# Redesigning a nanobody against an IS110 family transposase

The target is an IS110 family transposase from Paenibacillus.

Target sequence: MSRISETTLVIGTDIAKHNHVARAFNYRGIEIDKRCLFQSDENGLLNLLMWIESIKQEHGLTDVLLGVETTGHYWLPLFHFLKQRARYRSRAGEPASCQEKQGT

Starting nanobody, numbered sequentially along the chain: EVQLVESGGGLVQPGGSLRLSCVGSGRTFRSYSVGWYRQAPGQEPEFLARILGEEFIFYADSVKGRFTISRDLAKSTVYLQMDYLKPEDTAVYYCNAYNVRINEEAWGQGTQVTVSS

Predicted starting complex, target first:
Amino acid sequence: MSRISETTLVIGTDIAKHNHVARAFNYRGIEIDKRCLFQSDENGLLNLLMWIESIKQEHGLTDVLLGVETTGHYWLPLFHFLKQRARYRSRAGEPASCQEKQGT
Amino acid sequence: EVQLVESGGGLVQPGGSLRLSCVGSGRTFRSYSVGWYRQAPGQEPEFLARILGEEFIFYADSVKGRFTISRDLAKSTVYLQMDYLKPEDTAVYYCNAYNVRINEEAWGQGTQVTVSS
């Protein structure tokens, strides 16, 4: 489990088929900006990166923990884009975790 | 509201170097990505480079290897180091600051770079 500190920006991403949502939280779980809508094409992923970095700099945060919630493979473009360009820590959600949301 | 002031343009011989500066005003400048563009007479504006925060950097293929963008957040300044300048680099150079979270954009007034023997 990745450590979260007072200087961590926590990004939750909800990955769907076409339109994705990112939300930003501080270490206490309080949402600290409006959500970001983005698509998995290059411009959409660049927009997401711009959005994350803008929040990080405004709030003086030093590291990013990116959580991903999705069904299937739709998150792969995001993952590959970020691995090539950013040093964010990531934590995949548990989309197969039937005990938290729905039965398997 | 962010205001931008460019400096560092001028006349230089082919093969020379210049360093452009873009100084941003306002507490929120750190929240903006900053890019450099240029426009020669009769041409469309051309993207050159953009920096997000202090370290995520994008370059146009036309300048990769010759131009270097950097940022000093403490000085509220973004730099464009231009090396191995060619006559075709002659243009007005503009810095652009963009905050995607609030869809706010600012442009500097431009600085002329002339590469000529």

No experiments stand behind the structures and binding outcomes here; all are computed predictions.

## G53→V + F56→L

Given G53→V + F56→L, the candidate is expected to bind far more weakly than its parent, the best design so far (here, the starting nanobody). Both changes sit in CDR2. Binder G53 grazes target E53 and Q57, while binder F56 lies against target E53, R85, A86 and Y88. The candidate has no reliable binding pose, so the cause could be the lost glycine flexibility, the reshaped side chain at 56, or both. Neither change is kept.

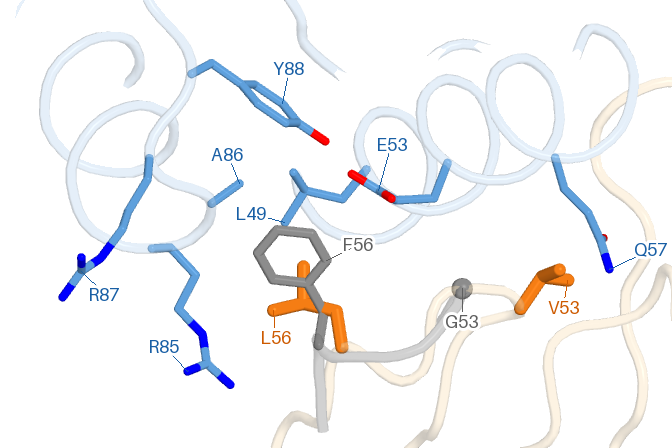
G53→V + F56→L near target E53, Q57, R85 and Y88, with old side chains in gray, new ones in orange and target residues in blue. Here and below, any dashes link polar atoms that lie close in one sampled model; only those that persist from model to model count as bonds in the text.

## S31→G + L52→G

Checked in silico, S31→G + L52→G looks like a major downgrade. In the parent, CDR1 residue S31 makes a backbone hydrogen bond to target S54, and CDR2 residue L52 rests on target L49, M50 and E53. Glycine removes that leucine's hydrophobic surface and may loosen both loops. No convincing complex emerges, and the pair is dropped.

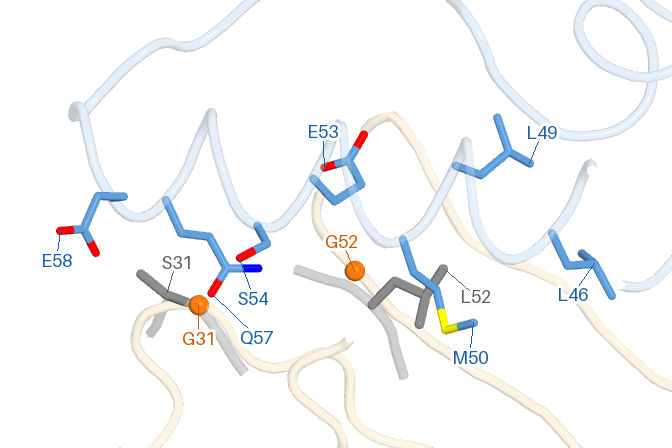
S31→G + L52→G with target L49, M50, E53 and S54.

## V100→T + R101→T

In the computational screen, V100→T + R101→T is predicted to weaken binding sharply. In the parent's CDR3, V100 touches target M50 and W51. Its neighbor R101 forms salt bridges with target D33 and E58, lies along W51, S54 and I55, and hydrogen-bonds to S54. Threonine makes position 100 more polar and takes both reach and charge from 101. The candidate cannot be placed reliably, so the parent stays.

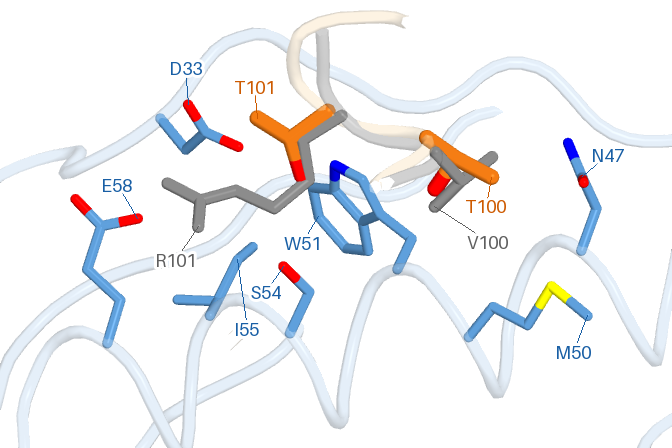
V100→T + R101→T laid onto the parent's pose, near target D33, M50, W51 and E58.

## G53→H + R101→F

The predicted effect of G53→H + R101→F on binding is a large reduction. Histidine adds a ring where the binder's glycine only skims target E53 and Q57. Phenylalanine at 101 offers hydrophobic surface but cannot form salt bridges with target D33 and E58. Either could matter, and there is no dependable pose to inspect. Both are discarded.

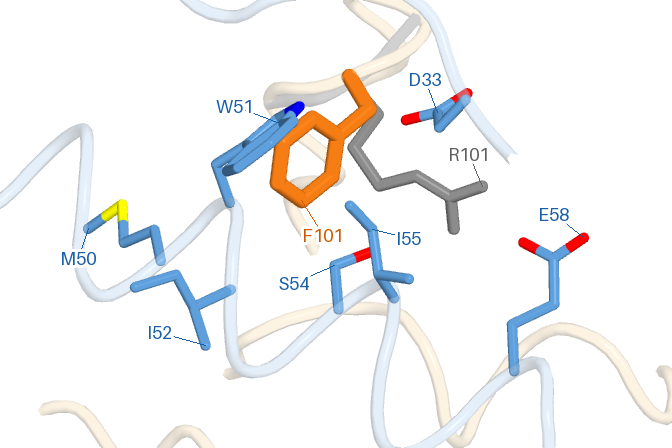
R101→F laid onto the parent's pose, with target D33, W51, I55 and E58.

## S31→L

With S31→L in place, the binder is predicted to outperform the parent. This CDR1 position keeps its backbone hydrogen bond to target S54, and the longer side chain now reaches target Q57 and E58. Those residues have polar tips, but their carbon stems offer a surface for leucine, which plausibly explains the gain. Binder R101 also picks up a hydrogen bond to the backbone of target S54. This candidate becomes the parent.

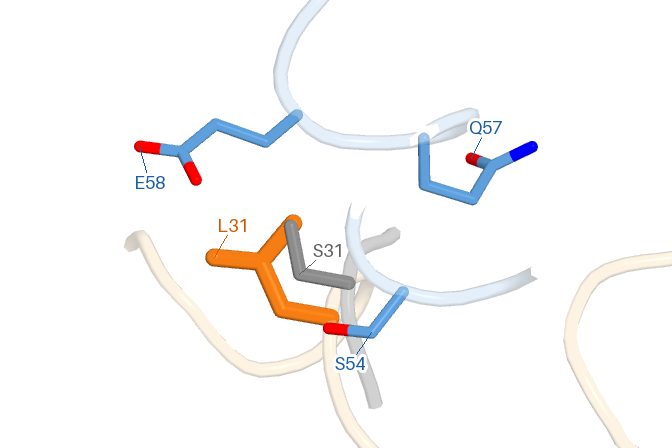
S31→L beside target S54, Q57 and E58.

## S33→D + R101→E

With S33→D + R101→E in place, modelled binding falls steeply. The parent's S33, in CDR1, lightly brushes target M50, an unpromising partner for a charged aspartate. Glutamate at 101 reverses the charge facing target D33 and E58, probably turning attraction into repulsion. No trustworthy pose is found, and neither change carries forward.

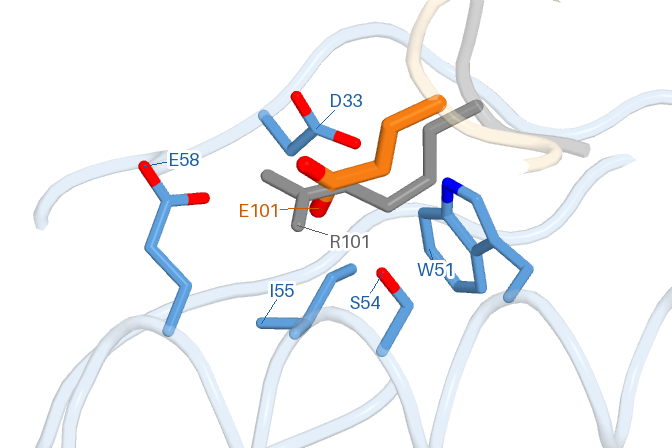
R101→E laid onto the parent's pose, near target D33, S54 and E58.

## I57→E

Given I57→E, the candidate is expected to roughly equal the parent in binding. Neither isoleucine nor glutamate at this CDR2 position holds a lasting contact with the target, which may be why the new charge is tolerated. Binder F56 loses its contact with target L49 at no evident cost. The parent keeps I57.

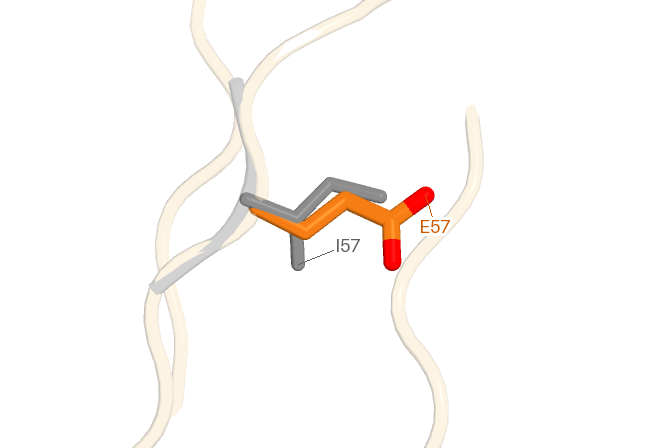
I57→E, with no target residue close enough to draw.

## R30→E + F58→V

Checked in silico, R30→E + F58→V looks like a severe downgrade. The parent's R30, in CDR1, hydrogen-bonds to the backbone of target Q57, whereas glutamate finds no stable partner. In CDR2, valine still touches target L46 and R85, as F58 does, but the pose shifts. Binder F47 and R50 settle against target L46, with R50 also reaching target M50, while binder L31 loses its hold on target S54, Q57 and E58. The new contacts apparently cannot make up for those lost in CDR1, and the pair is dropped.

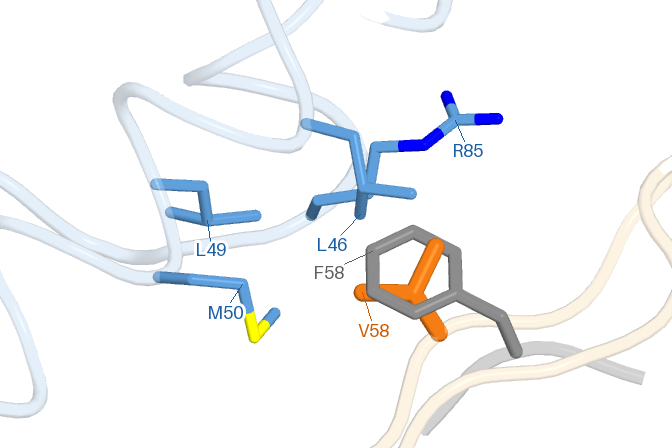
F58→V with target L46, L49, M50 and R85.

## I57→M + N99→G

In the screen, I57→M + N99→G is predicted to weaken binding greatly. Binder position 57 stays out of steady contact, and glycine removes the faint touch of CDR3 residue N99 on target S54. Binder F56 loses target L49, but that also happens with the harmless I57→E. The contacts do not explain so large a drop; a floppier CDR3 is one possibility. The parent stands.

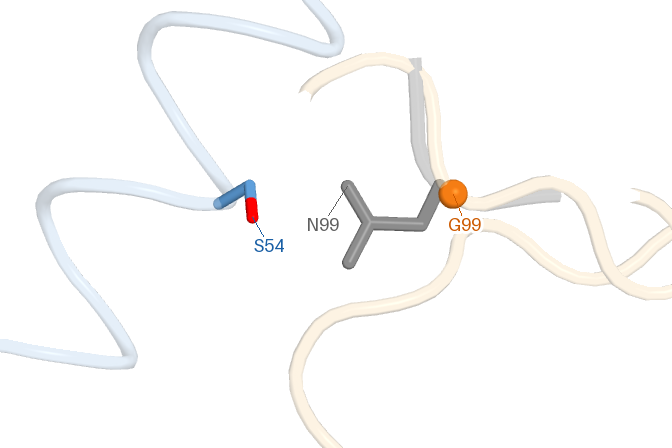
N99→G beside target S54.

## R50→W + Y98→E

The computed effect of R50→W + Y98→E is a large reduction in binding. Both binder positions face target M50: R50 in CDR2 just reaches it, and Y98 in CDR3 rests against it. Tryptophan may crowd the site, while glutamate swaps an aromatic partner for a charge beside a hydrophobic residue. The pose is left unresolved, and neither change is kept.

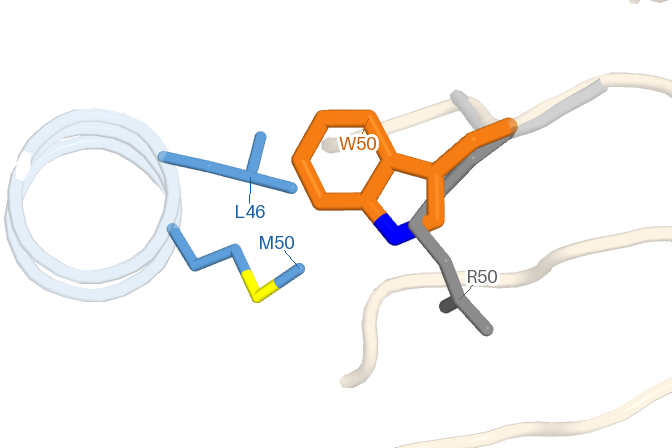
R50→W laid onto the parent's pose, near target L46 and M50.

## S33→N

With S33→N in place, the binder is predicted to underperform the parent. Asparagine presses on target M50, which serine only brushes, and binder R50 gains contact with the same methionine. Added contact does not by itself explain a loss, though burying a polar amide against a hydrophobic side chain may cost more than it returns. Serine stays.

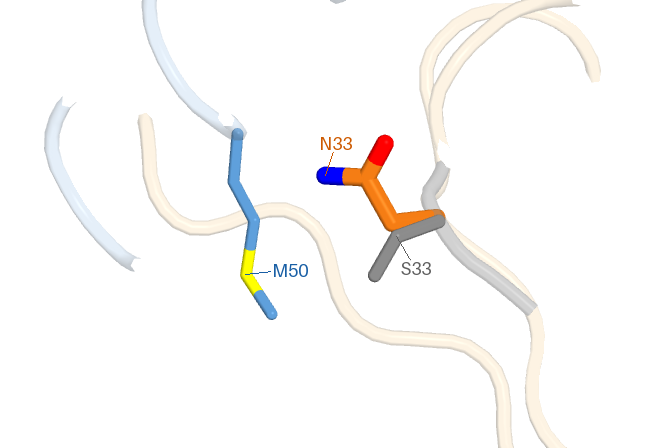
S33→N next to target M50.

## L31→A

With L31→A in place, predicted binding falls. Alanine preserves the backbone hydrogen bond to target S54 but no longer reaches target Q57 and E58. Binder R101 also loses its bond to the backbone of target S54. This undoes the contacts gained with S31→L, supporting the idea that leucine's reach is what helps. L31 is retained.

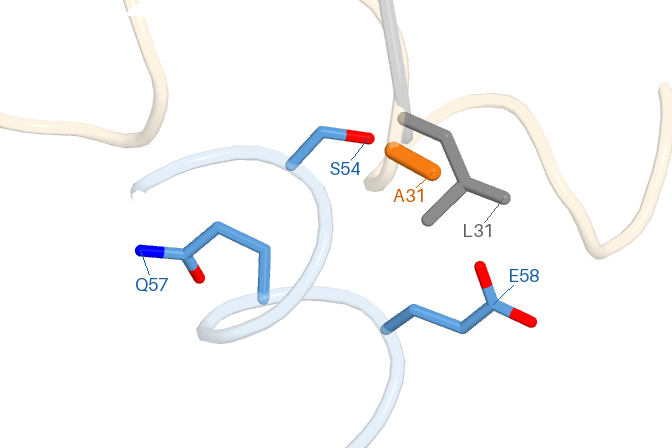
L31→A with target S54, Q57 and E58.

## F56→S + N99→P

Given F56→S + N99→P, the candidate is expected to fall far short of the parent in binding. Binder F56 covers target L49, E53, R85, A86 and Y88, a patch that serine is too small to span. Binder N99 hardly meets target S54, but proline could distort the loop just ahead of V100 and R101. No credible pose results, and the two effects cannot be separated. Both changes are dropped.

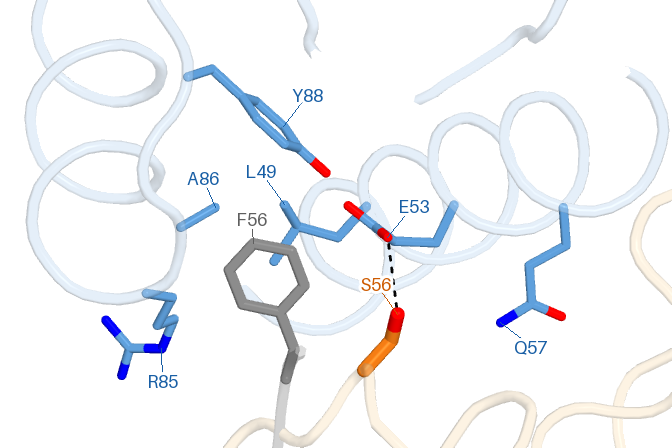
F56→S near target L49, E53, R85, A86 and Y88.

## V100→F

Checked in silico, V100→F looks like a major downgrade. The parent's valine nestles against target N47, M50 and W51, and this single change leaves the complex without a reliable pose. Phenylalanine is also hydrophobic, so size and shape are the likely problem: the ring may not fit against this stretch of helix. Valine stays.

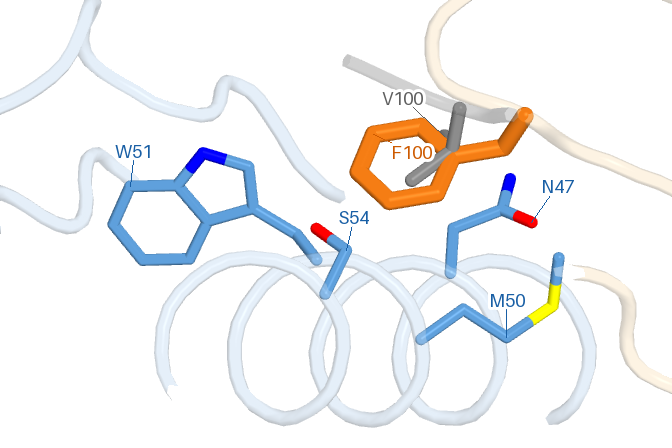
V100→F with target N47, M50, W51 and S54.

## S33→F

In the screen, S33→F is predicted to weaken binding sharply. The ring makes fuller contact with target M50 than serine does, but its neighbors pay for it. Binder L52 leaves target L49 and M50 for Q57, and binder L31 loses its hydrogen bond to target S54. Together with the milder loss for asparagine, this suggests that position 33 has little spare room. The change is rejected.

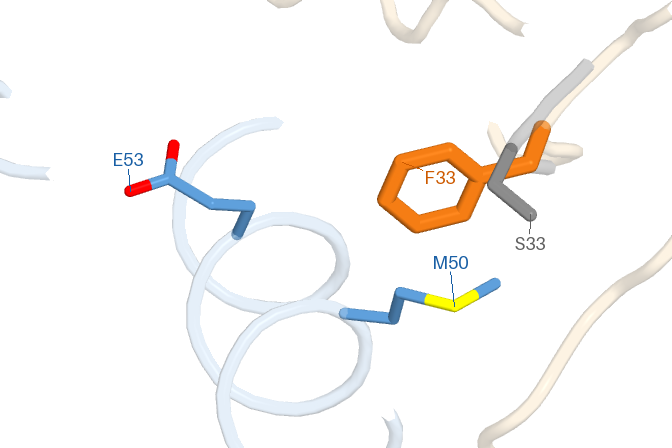
S33→F beside target M50 and E53.

## R101→T

The predicted effect of R101→T on binding is a large reduction. Short, neutral threonine cannot reproduce arginine's salt bridges to target D33 and E58, and is unlikely to cover target W51, S54 and I55. No dependable pose remains. Seen earlier alongside V100→T, the change is here damaging on its own, so R101 stays.

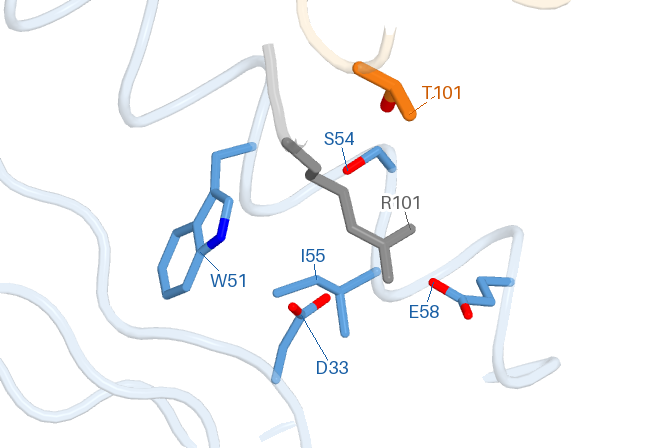
R101→T with target D33, W51, S54, I55 and E58.

## S33→G

With S33→G in place, the binder is predicted to roughly match the parent. Glycine gives up serine's slight contact with target M50, while binder R50 gains contacts with target L46 and M50. Position 33 seems to tolerate shrinking better than growing. With no clear gain, the parent keeps serine.

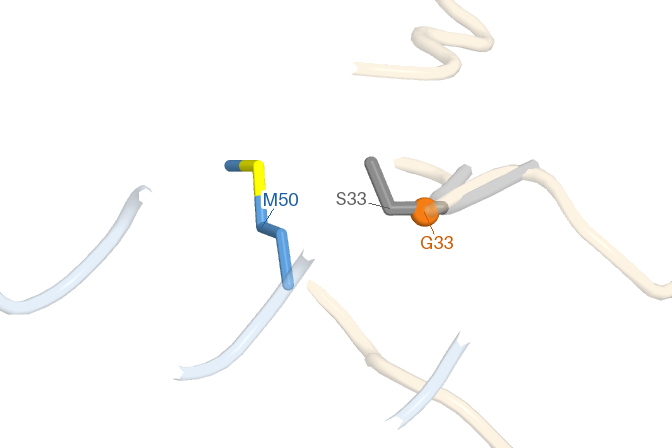
S33→G next to target M50.

## R101→Y

With R101→Y in place, modelled binding falls steeply. Tyrosine could in principle pack against target W51 and offer a hydrogen bond, yet the candidate finds no convincing pose. Like threonine, phenylalanine and glutamate, it lacks a positive charge to pair with target D33 and E58, which suggests that bulk cannot stand in for those salt bridges. Arginine is retained.

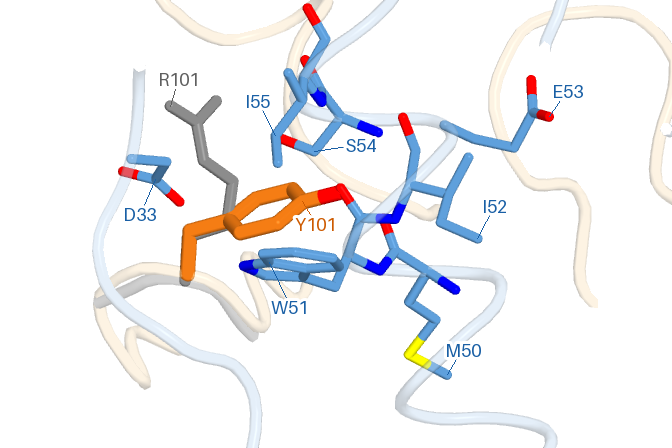
R101→Y laid onto the parent's pose, near target D33, W51, S54 and I55.

## L52→I + F56→I

Given L52→I + F56→I, the candidate is expected to surpass the parent in binding. Binder I52 keeps leucine's contacts with target L49, M50 and E53. Binder I56 holds on to target L49, E53 and A86 but gives up R85 and Y88, and binder S33 now sits against target M50.

The contacts alone do not clearly explain the gain. Two beta-branched side chains may seat CDR2 more snugly on the helix, though neither can be credited alone. Position 56 evidently does not need an aromatic ring in this setting. Both changes are kept.

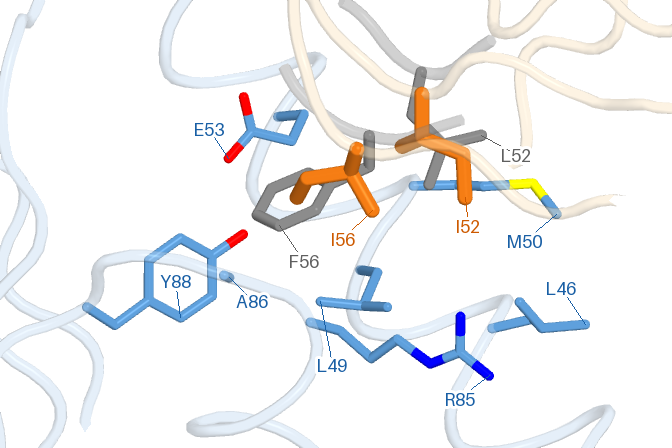
L52→I + F56→I with target L49, M50, E53, R85, A86 and Y88.

## The final design: S31→L + L52→I + F56→I

The best design overall carries S31→L + L52→I + F56→I. It is predicted to bind far better than the starting nanobody, and its interface is modelled with confidence.

Final sequence: EVQLVESGGGLVQPGGSLRLSCVGSGRTFRLYSVGWYRQAPGQEPEFLARIIGEEIIFYADSVKGRFTISRDLAKSTVYLQMDYLKPEDTAVYYCNAYNVRINEEAWGQGTQVTVSS

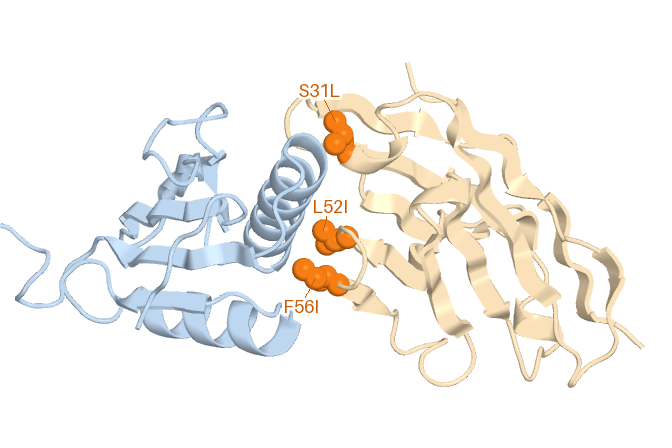
The whole final complex, with the target in pale blue, the binder in pale orange and the side chains that differ from the start as orange spheres.

## What this target wants from a binder

The predictions favor a binder that lays hydrophobic side chains along the target helix from L46 to E58 and anchors itself with arginine at 101. That arginine pairs with target D33 and E58 and hydrogen-bonds to target S54, and every candidate that replaces it fares far worse. Beside it, compact V100 suits target N47, M50 and W51, while binder Y98 helps cover target M50.

In CDR1, the predictions favor leucine at 31, long enough to reach target Q57 and E58, and a small residue such as serine or glycine at 33. In CDR2, they favor isoleucines at 52 and 56 together, over target L49 and E53. The final model also has binder F58 against target L46, L49, F81 and R85, and binder E54 hydrogen-bonded to target Q57, though no single change tests either.

The clearest things to avoid are losing the arginine at 101, adding bulk at 33 or 100, and shortening 31. Glycine at 52, serine at 56, glycine or proline at 99, larger residues at 50 or 53, valine at 58 and glutamate at 30 or 98 also call for caution, although each appears only in a paired change. Throughout, predicted binding seems to depend more on how well a side chain fits than on how much of the target it touches.